Edits to a minibinder for tRNA-specific adenosine deaminase

The target is tRNA-specific adenosine deaminase.

Target sequence: MDDQYFMKQALAEARKAFDAGEVPIGAVVVLNGRIIGRGYNQVEMLNDCTAHAEMIALTAAFNTLSSKYLMDATLYVTVEPCLMCAGALYWSKIGRIVYAAPDDKNSYRRATGATSPFHPKTKLEEGPGKEESLTLMKSFFSSRRK

Starting binder sequence: GKKKLKIMLRMIRNMYFMAQLLKRIGVPEKKAIKIFKEFKKKALKSFAKNGYDPEDAEKFFKILEKELKS

The predicted pose of the binder on its target:
Amino acid sequence: MDDQYFMKQALAEARKAFDAGEVPIGAVVVLNGRIIGRGYNQVEMLNDCTAHAEMIALTAAFNTLSSKYLMDATLYVTVEPCLMCAGALYWSKIGRIVYAAPDDKNSYRRATGATSPFHPKTKLEEGPGKEESLTLMKSFFSSRRK
Amino acid sequence: GKKKLKIMLRMIRNMYFMAQLLKRIGVPEKKAIKIFKEFKKKALKSFAKNGYDPEDAEKFFKILEKELKS
Repeated sequence: MDDQYFMKQALAEARKAFDAGEVPIGAVVVLNGRIIGRGYNQVEMLNDCTAHAEMIALTAAFNTLSSKYLMDATLYVTVEPCLMCAGALYWSKIGRIVYAAPDDKNSYRRATGATSPFHPKTKLEEGPGKEESLTLMKSFFSSRRK
Repeated sequence: GKKKLKIMLRMIRNMYFMAQLLKRIGVPEKKAIKIFKEFKKKALKSFAKNGYDPEDAEKFFKILEKELKS
């Protein structure tokens, strides 16, 4: 399985958020070619402003592994992480972060600029799925312009 | 209920992680406080929606906010 396959899985999670009336962001955590955690945005559903897709996927991954660190795991997320999620990702020591669409407005970069908030060994990469992610986000926010 | 308590504790933990990040990367104090207050406002609103007294959460968030000033 490659980055395209796992990003498609993250996008499937994002579609669940869309269908639930949530901002359509999805995430999967992968270790040794297997999904060990998945999540989609549930801020409104849970009344939890921190219930972002990344946070839900990370929590599921930790529960699966009974481990405090994810050094060999990859997070696939459909949109660039916000500052709060970047903080959690730092403590997890996640090995790789692959995002589909950048978010100049709400990503961690709004606070950090060019300075990386991640562990030195963490690799951050733009991956596949940008158009699909942007289309889903655009569709969601267009429906709310009334 | 204990489900709502888990949500509250999770929000507090995540706010703590963000405050630590702001300190660690050296975000200027004024900017760090502004960003923290934006997230604090959302968190307190979420506490109220869950039926929790926001005063307890506000006490903790004030401690975190003070740490950003040092």

All structures and binding outcomes here are computed predictions, and none is an experimental measurement.

Predicted binding by the L22R/R24L variant falls far behind that of the starting design, the initial baseline. In the baseline, binder L22 rests against target L83, while binder R24 lies against target Y90 and hydrogen-bonds to the backbone of target P117. The variant cannot be placed reliably. A charge beside a hydrophobic surface and a lost hydrogen bond are both plausible causes.

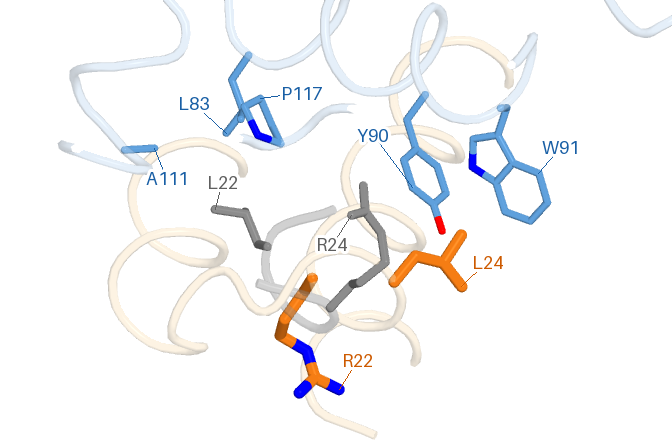
L22R and R24L near target L83, Y90 and P117, with old side chains in gray, new ones in orange and target residues in blue. The close-ups each come from a single predicted structure, whose polar contacts are dashed; some don't hold up in repeat predictions, and the text doesn't count them.

N50H is predicted to make the binder hold the target less tightly. Binder N50 hydrogen-bonds to the backbone of target N47, and with histidine the binding position becomes uncertain. The bulkier ring probably cannot reproduce the geometry of the amide.

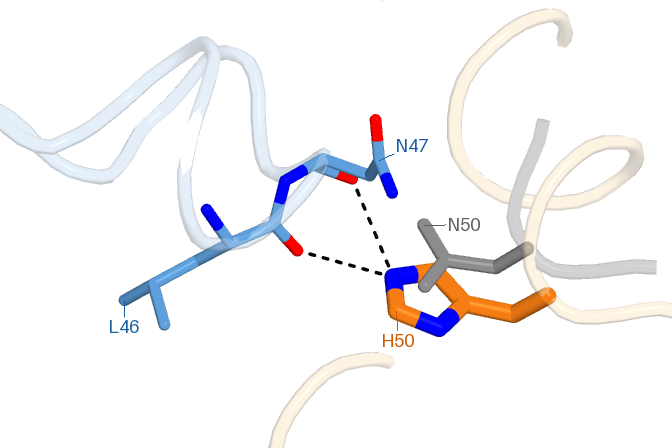
N50H beside target L46 and N47.

The L5K variant is expected to bind about as well as the baseline. Neither side chain at this position in the binder's first helix keeps contact with the target. Binder N14 gains a contact with target M55, to no evident benefit, and the edit is not kept.

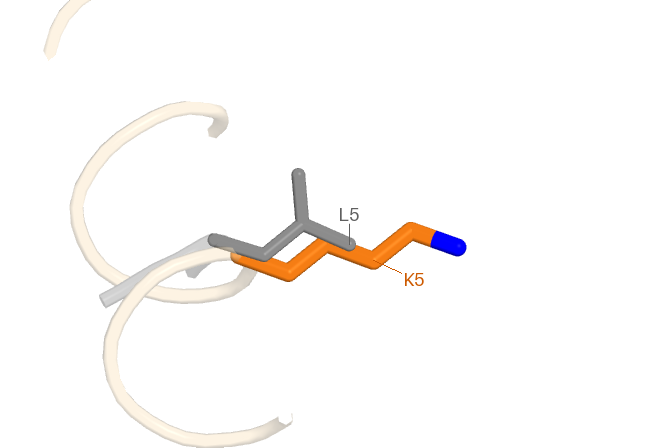
L5K, with no target residue close enough to draw.

With M11I, the modelled binder outperforms the baseline. Methionine touches target D48 and T50, whereas isoleucine touches only T50, and binder N14 loses its hydrogen bond to T50. These losses do not explain the gain, although a shorter, less flexible side chain may settle more easily against T50. M11I enters the baseline.

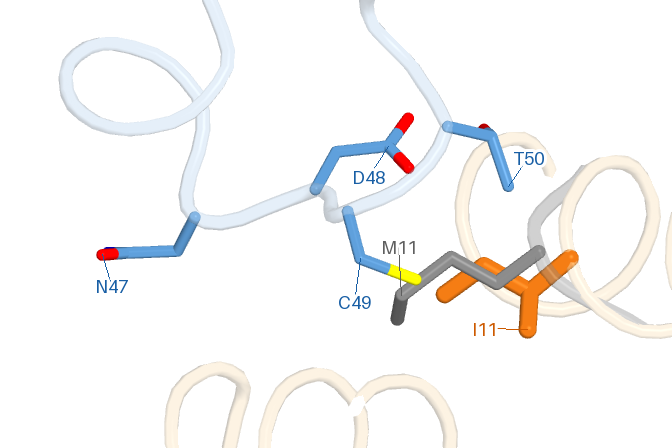
M11I beside target D48, C49 and T50.

The A43R variant shows far poorer predicted binding. Binder A43, in the second helix, only grazes target C49, and the variant has no dependable placement. There is probably too little room here for a long, charged side chain.

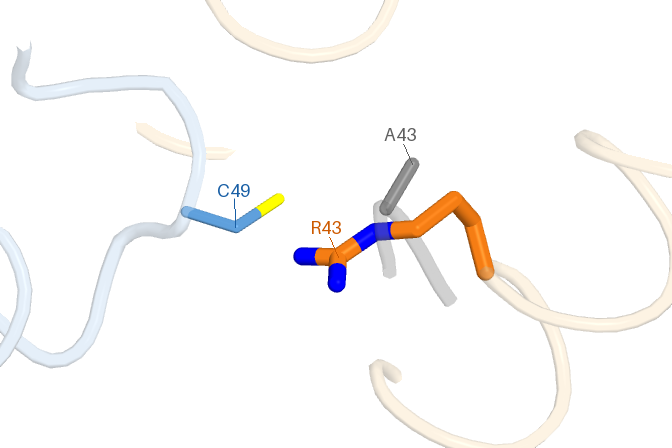
A43R beside target C49.

R24F/E38N takes predicted binding sharply down from the baseline. The edits remove the arginine that meets target Y90 and P117 and the glutamate that forms a salt bridge with target R110. No reliable complex emerges. Phenylalanine cannot donate the hydrogen bond and asparagine lacks the charge, so either loss could be responsible.

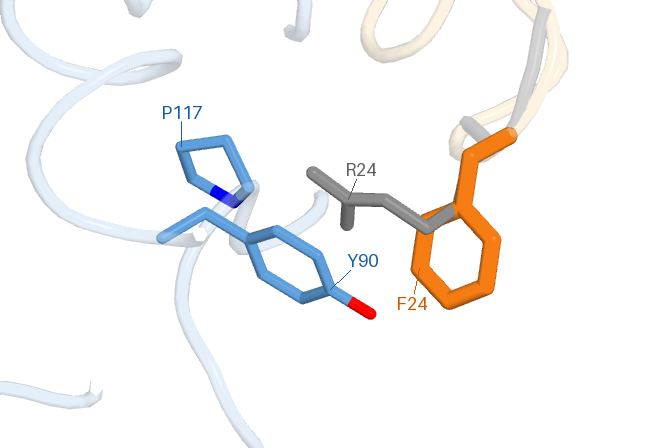
R24F near target Y90 and P117, with the variant laid onto the earlier design's pose.

Computed binding by F17M/R24Y/I35A/K49T trails that of the baseline. Binder M17 keeps the contacts with target A88 and W91 and adds a hydrogen bond from its backbone to W91, while binder T49 still meets target N47. However, binder Y24 loses steady contact, and binder A35 only brushes target L83 and A111, where isoleucine rested against A111.

Elsewhere, binder N14 regains its bond to target T50, and binder L21 trades target L83 for Y90. Binder K31 releases target R110 and A111, and binder K34 comes near the like charge of R110. The weakened hold around target R110, A111 and P117 may outweigh the gains.

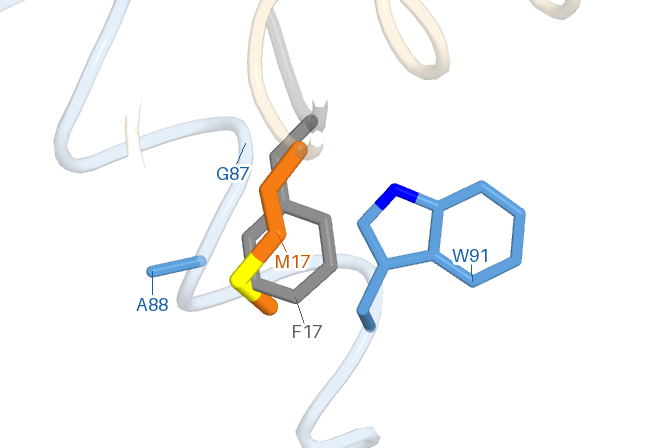
F17M beside target G87, A88 and W91.

I11M/I25L is predicted to make the binder attach far less tightly, and its position on the target is unresolved. The first edit undoes the earlier gain beside target T50. The second changes the branching of a side chain that sits against target T112 and T115. Because the starting design forms a complex with M11, suspicion falls on leucine fitting this loop edge poorly.

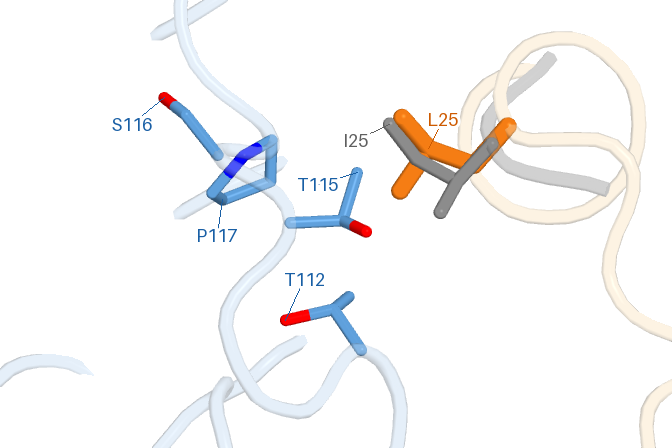
I25L beside target T112, T115 and P117.

The F17D/L22Y/E38Y/A43V variant is expected to bind far less avidly than the baseline. It puts a carboxylate where an aromatic ring met target A88 and W91, adds bulk beside target L83 and C49, and removes the salt bridge to target R110. No trustworthy arrangement is found, and the individual effects cannot be separated.

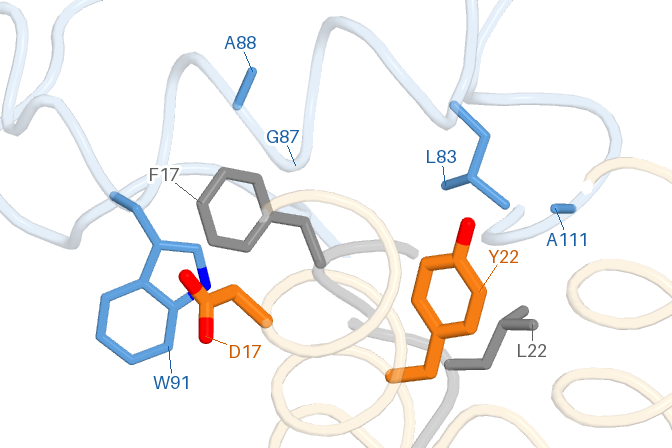
F17D and L22Y near target L83, A88 and W91.

With R10D/M18F/I25L/F39H, the modelled binder greatly underperforms the baseline and has no well-defined position. R10D turns a salt bridge with target D48 into a likely repulsion. M18F brings a rigid ring to target L83, F39H makes the partner of target M84 more polar, and I25L again alters the fit at target T112 and T115. Any of these could contribute.

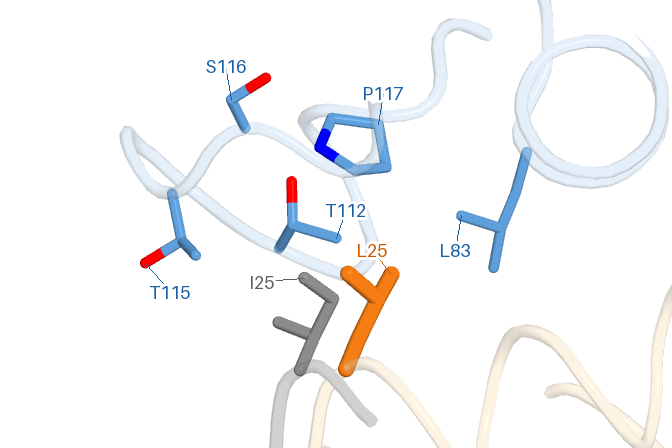
I25L near target T112, T115 and P117.

The N14Y/K31S variant shows poorer predicted binding. Tyrosine retains the contacts with target T50 and M84 and also reaches M55. Serine makes no lasting contact, whereas lysine hydrogen-bonded to the backbone of target R110 and lay against A111. The lost anchor is a plausible cause, though the large ring may also crowd the interface.

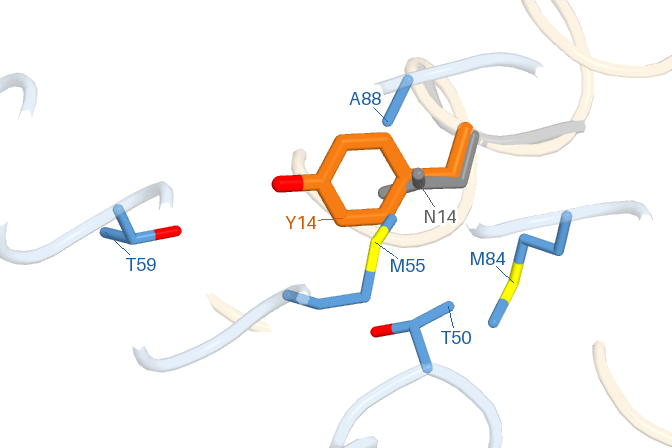
N14Y among target T50, M55 and M84.

F17Y/K49L moves predicted binding above the baseline. Binder Y17 meets target A88 and W91 as phenylalanine did, and binder L49 meets target N47 as lysine did, so the contacts do not account for the improvement. Tyrosine preserves an aromatic face for W91 and leucine removes a charge, but neither edit is tested alone. Both are carried forward.

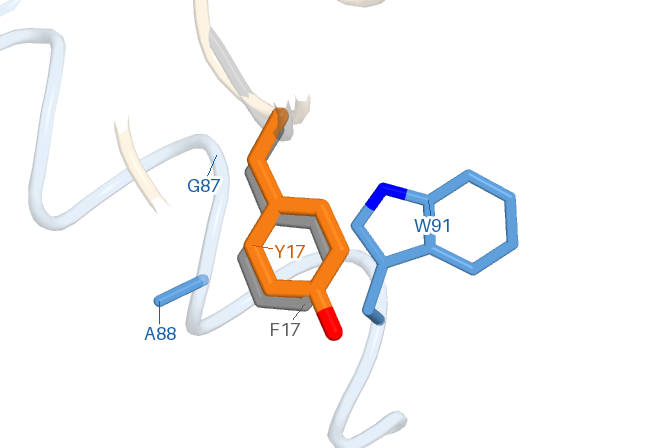
F17Y beside target G87, A88 and W91.

Modelled binding by L21I/R24Y/I25L/N50S falls far short of the baseline, with no reliable placement. Binder L21 normally nestles against target L83, A86 and P117, and isoleucine moves its branch point toward the backbone. The other edits disturb the fit at target T112 and T115 and replace the residues bonded to the backbone at target P117 and N47. The damage may be cumulative.

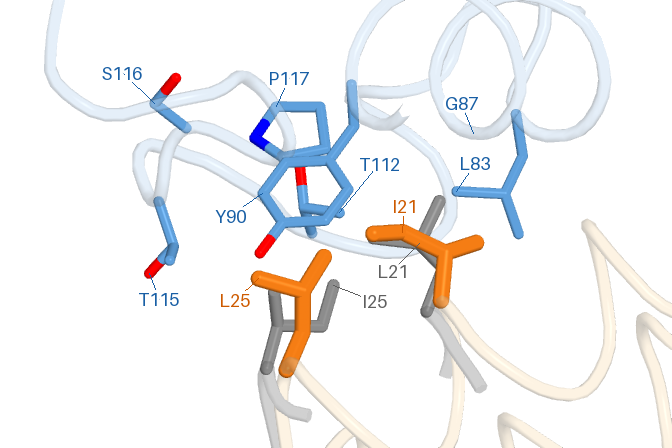
L21I and I25L near target L83, T112, T115 and P117.

Y16F is predicted to leave the binder holding the target much as before. Neither ring maintains contact with the target, so the hydroxyl appears dispensable. The baseline retains Y16.

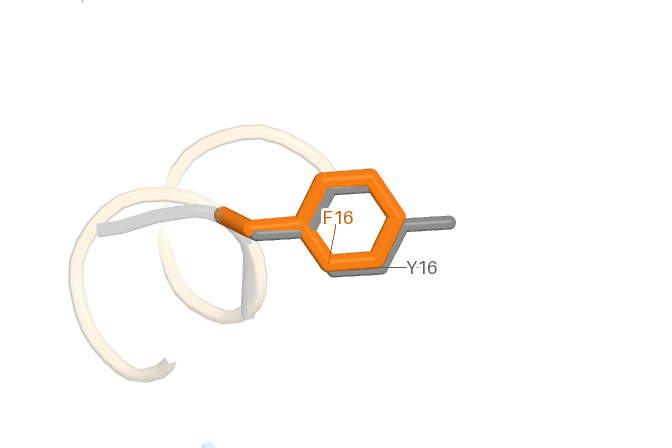
Y16F, with no target residue near enough to show.

The Q20D variant is also expected to bind much as the baseline does. Glutamine has no persistent partner and aspartate only skims target W91, suggesting that this position is peripheral enough to tolerate a charge. The edit is not adopted.

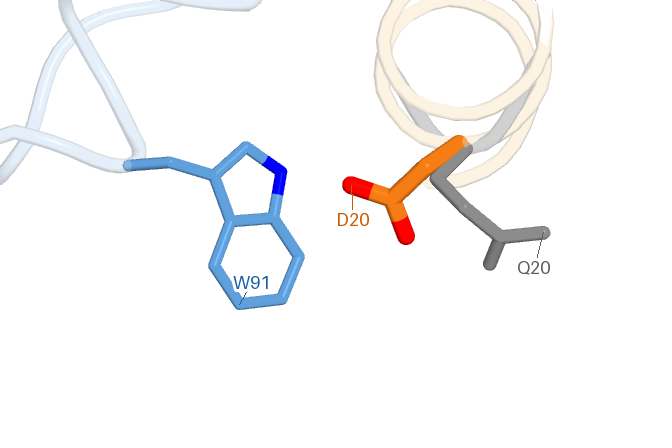
Q20D near target W91.

With I35M/F39Y/A43V/N50D, the computed binder performs far below the baseline and cannot be positioned with confidence. The edits reshape the contact with target A111, add a hydroxyl near target M84 and enlarge the residue beside target C49. Aspartate also lacks the amide hydrogens that binder N50 can offer the backbone of target N47. That loss would agree with N50H, but it is not isolated here.

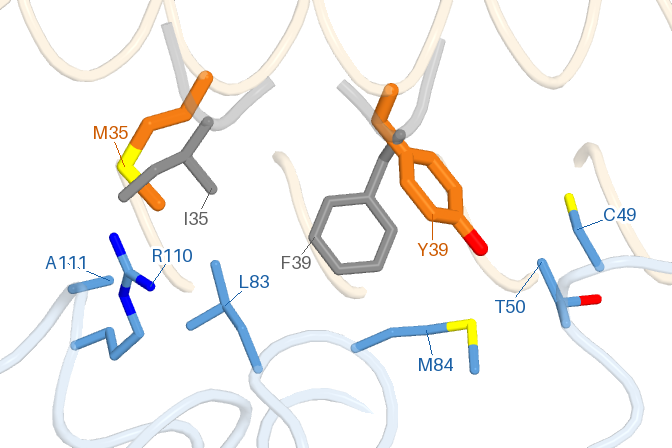
I35M and F39Y near target C49, M84 and A111.

The I11Q/I12L/N14L/L21A variant shows weaker predicted binding. Binder Q11 keeps target T50, loses C49 and hydrogen-bonds to D48. Binder L14 reaches target T50 and M55 as well as M84, and binder position 12 stays out of contact. Binder A21, however, gives up target L83, A86 and P117 for a faint touch on G87. Although binder I25 picks up P117, the space vacated by leucine may cost more than the new contacts return.

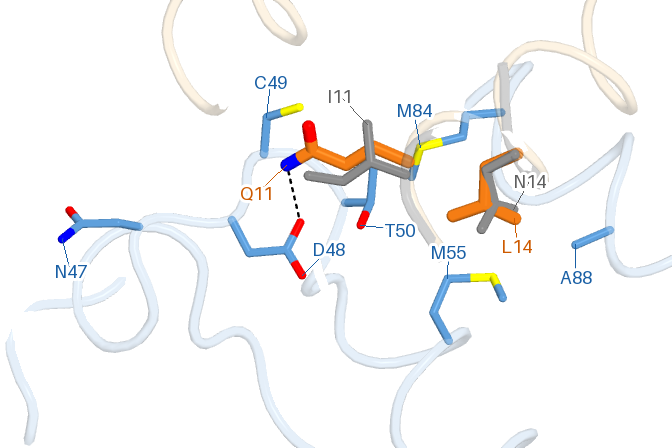
I11Q and N14L near target D48, T50, M55 and M84.

N14S/M18V/G51N/I63K raises predicted binding over the baseline. Binder S14 keeps the contact with target M84, and binder V18 meets M84 where methionine met target L83. Binder R10 gains target M55, and binder F39 gains L83. Positions 51 and 63, in a binder loop and the third helix, make no steady contact before or after. The smaller side chains at 14 and 18 may let their neighbors settle closer, but no single edit can be credited. All four are kept.

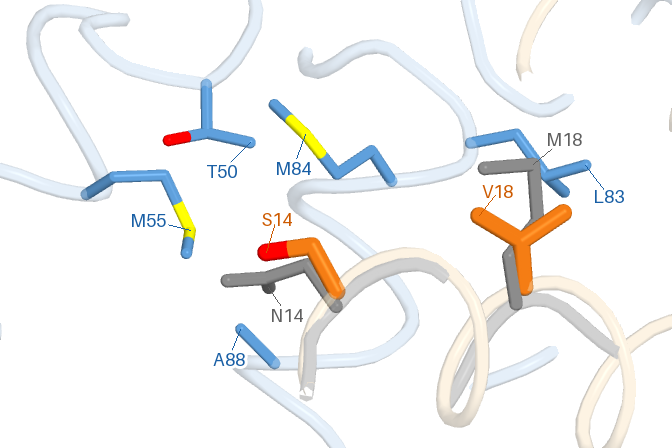
N14S and M18V near target T50, L83 and M84.

This variant, M11I/N14S/F17Y/M18V/K49L/G51N/I63K relative to the start, is the best overall. Its modelled interface is confident, and its predicted binding is far better than that of the starting design.

Final binder sequence: GKKKLKIMLRIIRSMYYVAQLLKRIGVPEKKAIKIFKEFKKKALKSFALNNYDPEDAEKFFKKLEKELKS

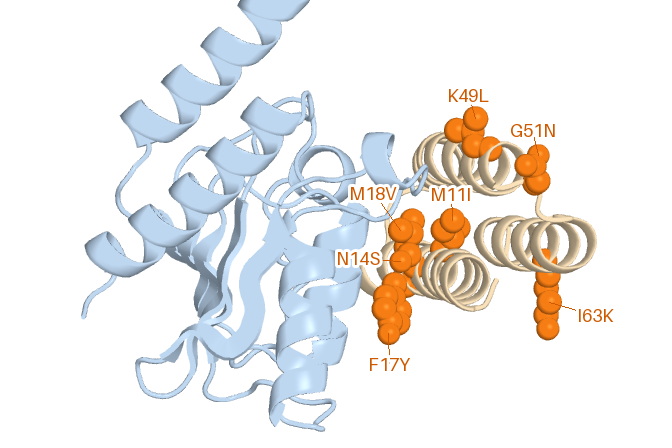
The final complex, with the target in pale blue, the binder in pale orange and side chains that differ from the start as orange spheres.

The predictions favor a closely fitted, largely hydrophobic center over the target surface from L83 to W91. On the binder, this means an aromatic ring at 17, leucines at 21 and 22, phenylalanine at 39, and compact residues such as S14 and V18. Around it, binder I11 meets target T50, binder I25 meets target T112 and T115, and binder I35 meets target A111. Polar anchors complete the interface: binder R10 and E38 pair with target D48 and R110, while binder R24, K31, S46 and N50 bond to the target backbone at P117, R110, C49 and N47, respectively.

The clearest changes to avoid, each tested alone, are arginine at binder position 43, which appears to need a small residue, and histidine at 50. Predicted binding also falls whenever binder R24, E38 or L21 is replaced, I25 becomes leucine or position 14 is enlarged, though that evidence comes from combined edits. The edits tried at binder positions 5, 16 and 20 make little difference. Overall, the predictions favor keeping the polar anchors and refining the fit between them over simply adding bulk or contacts.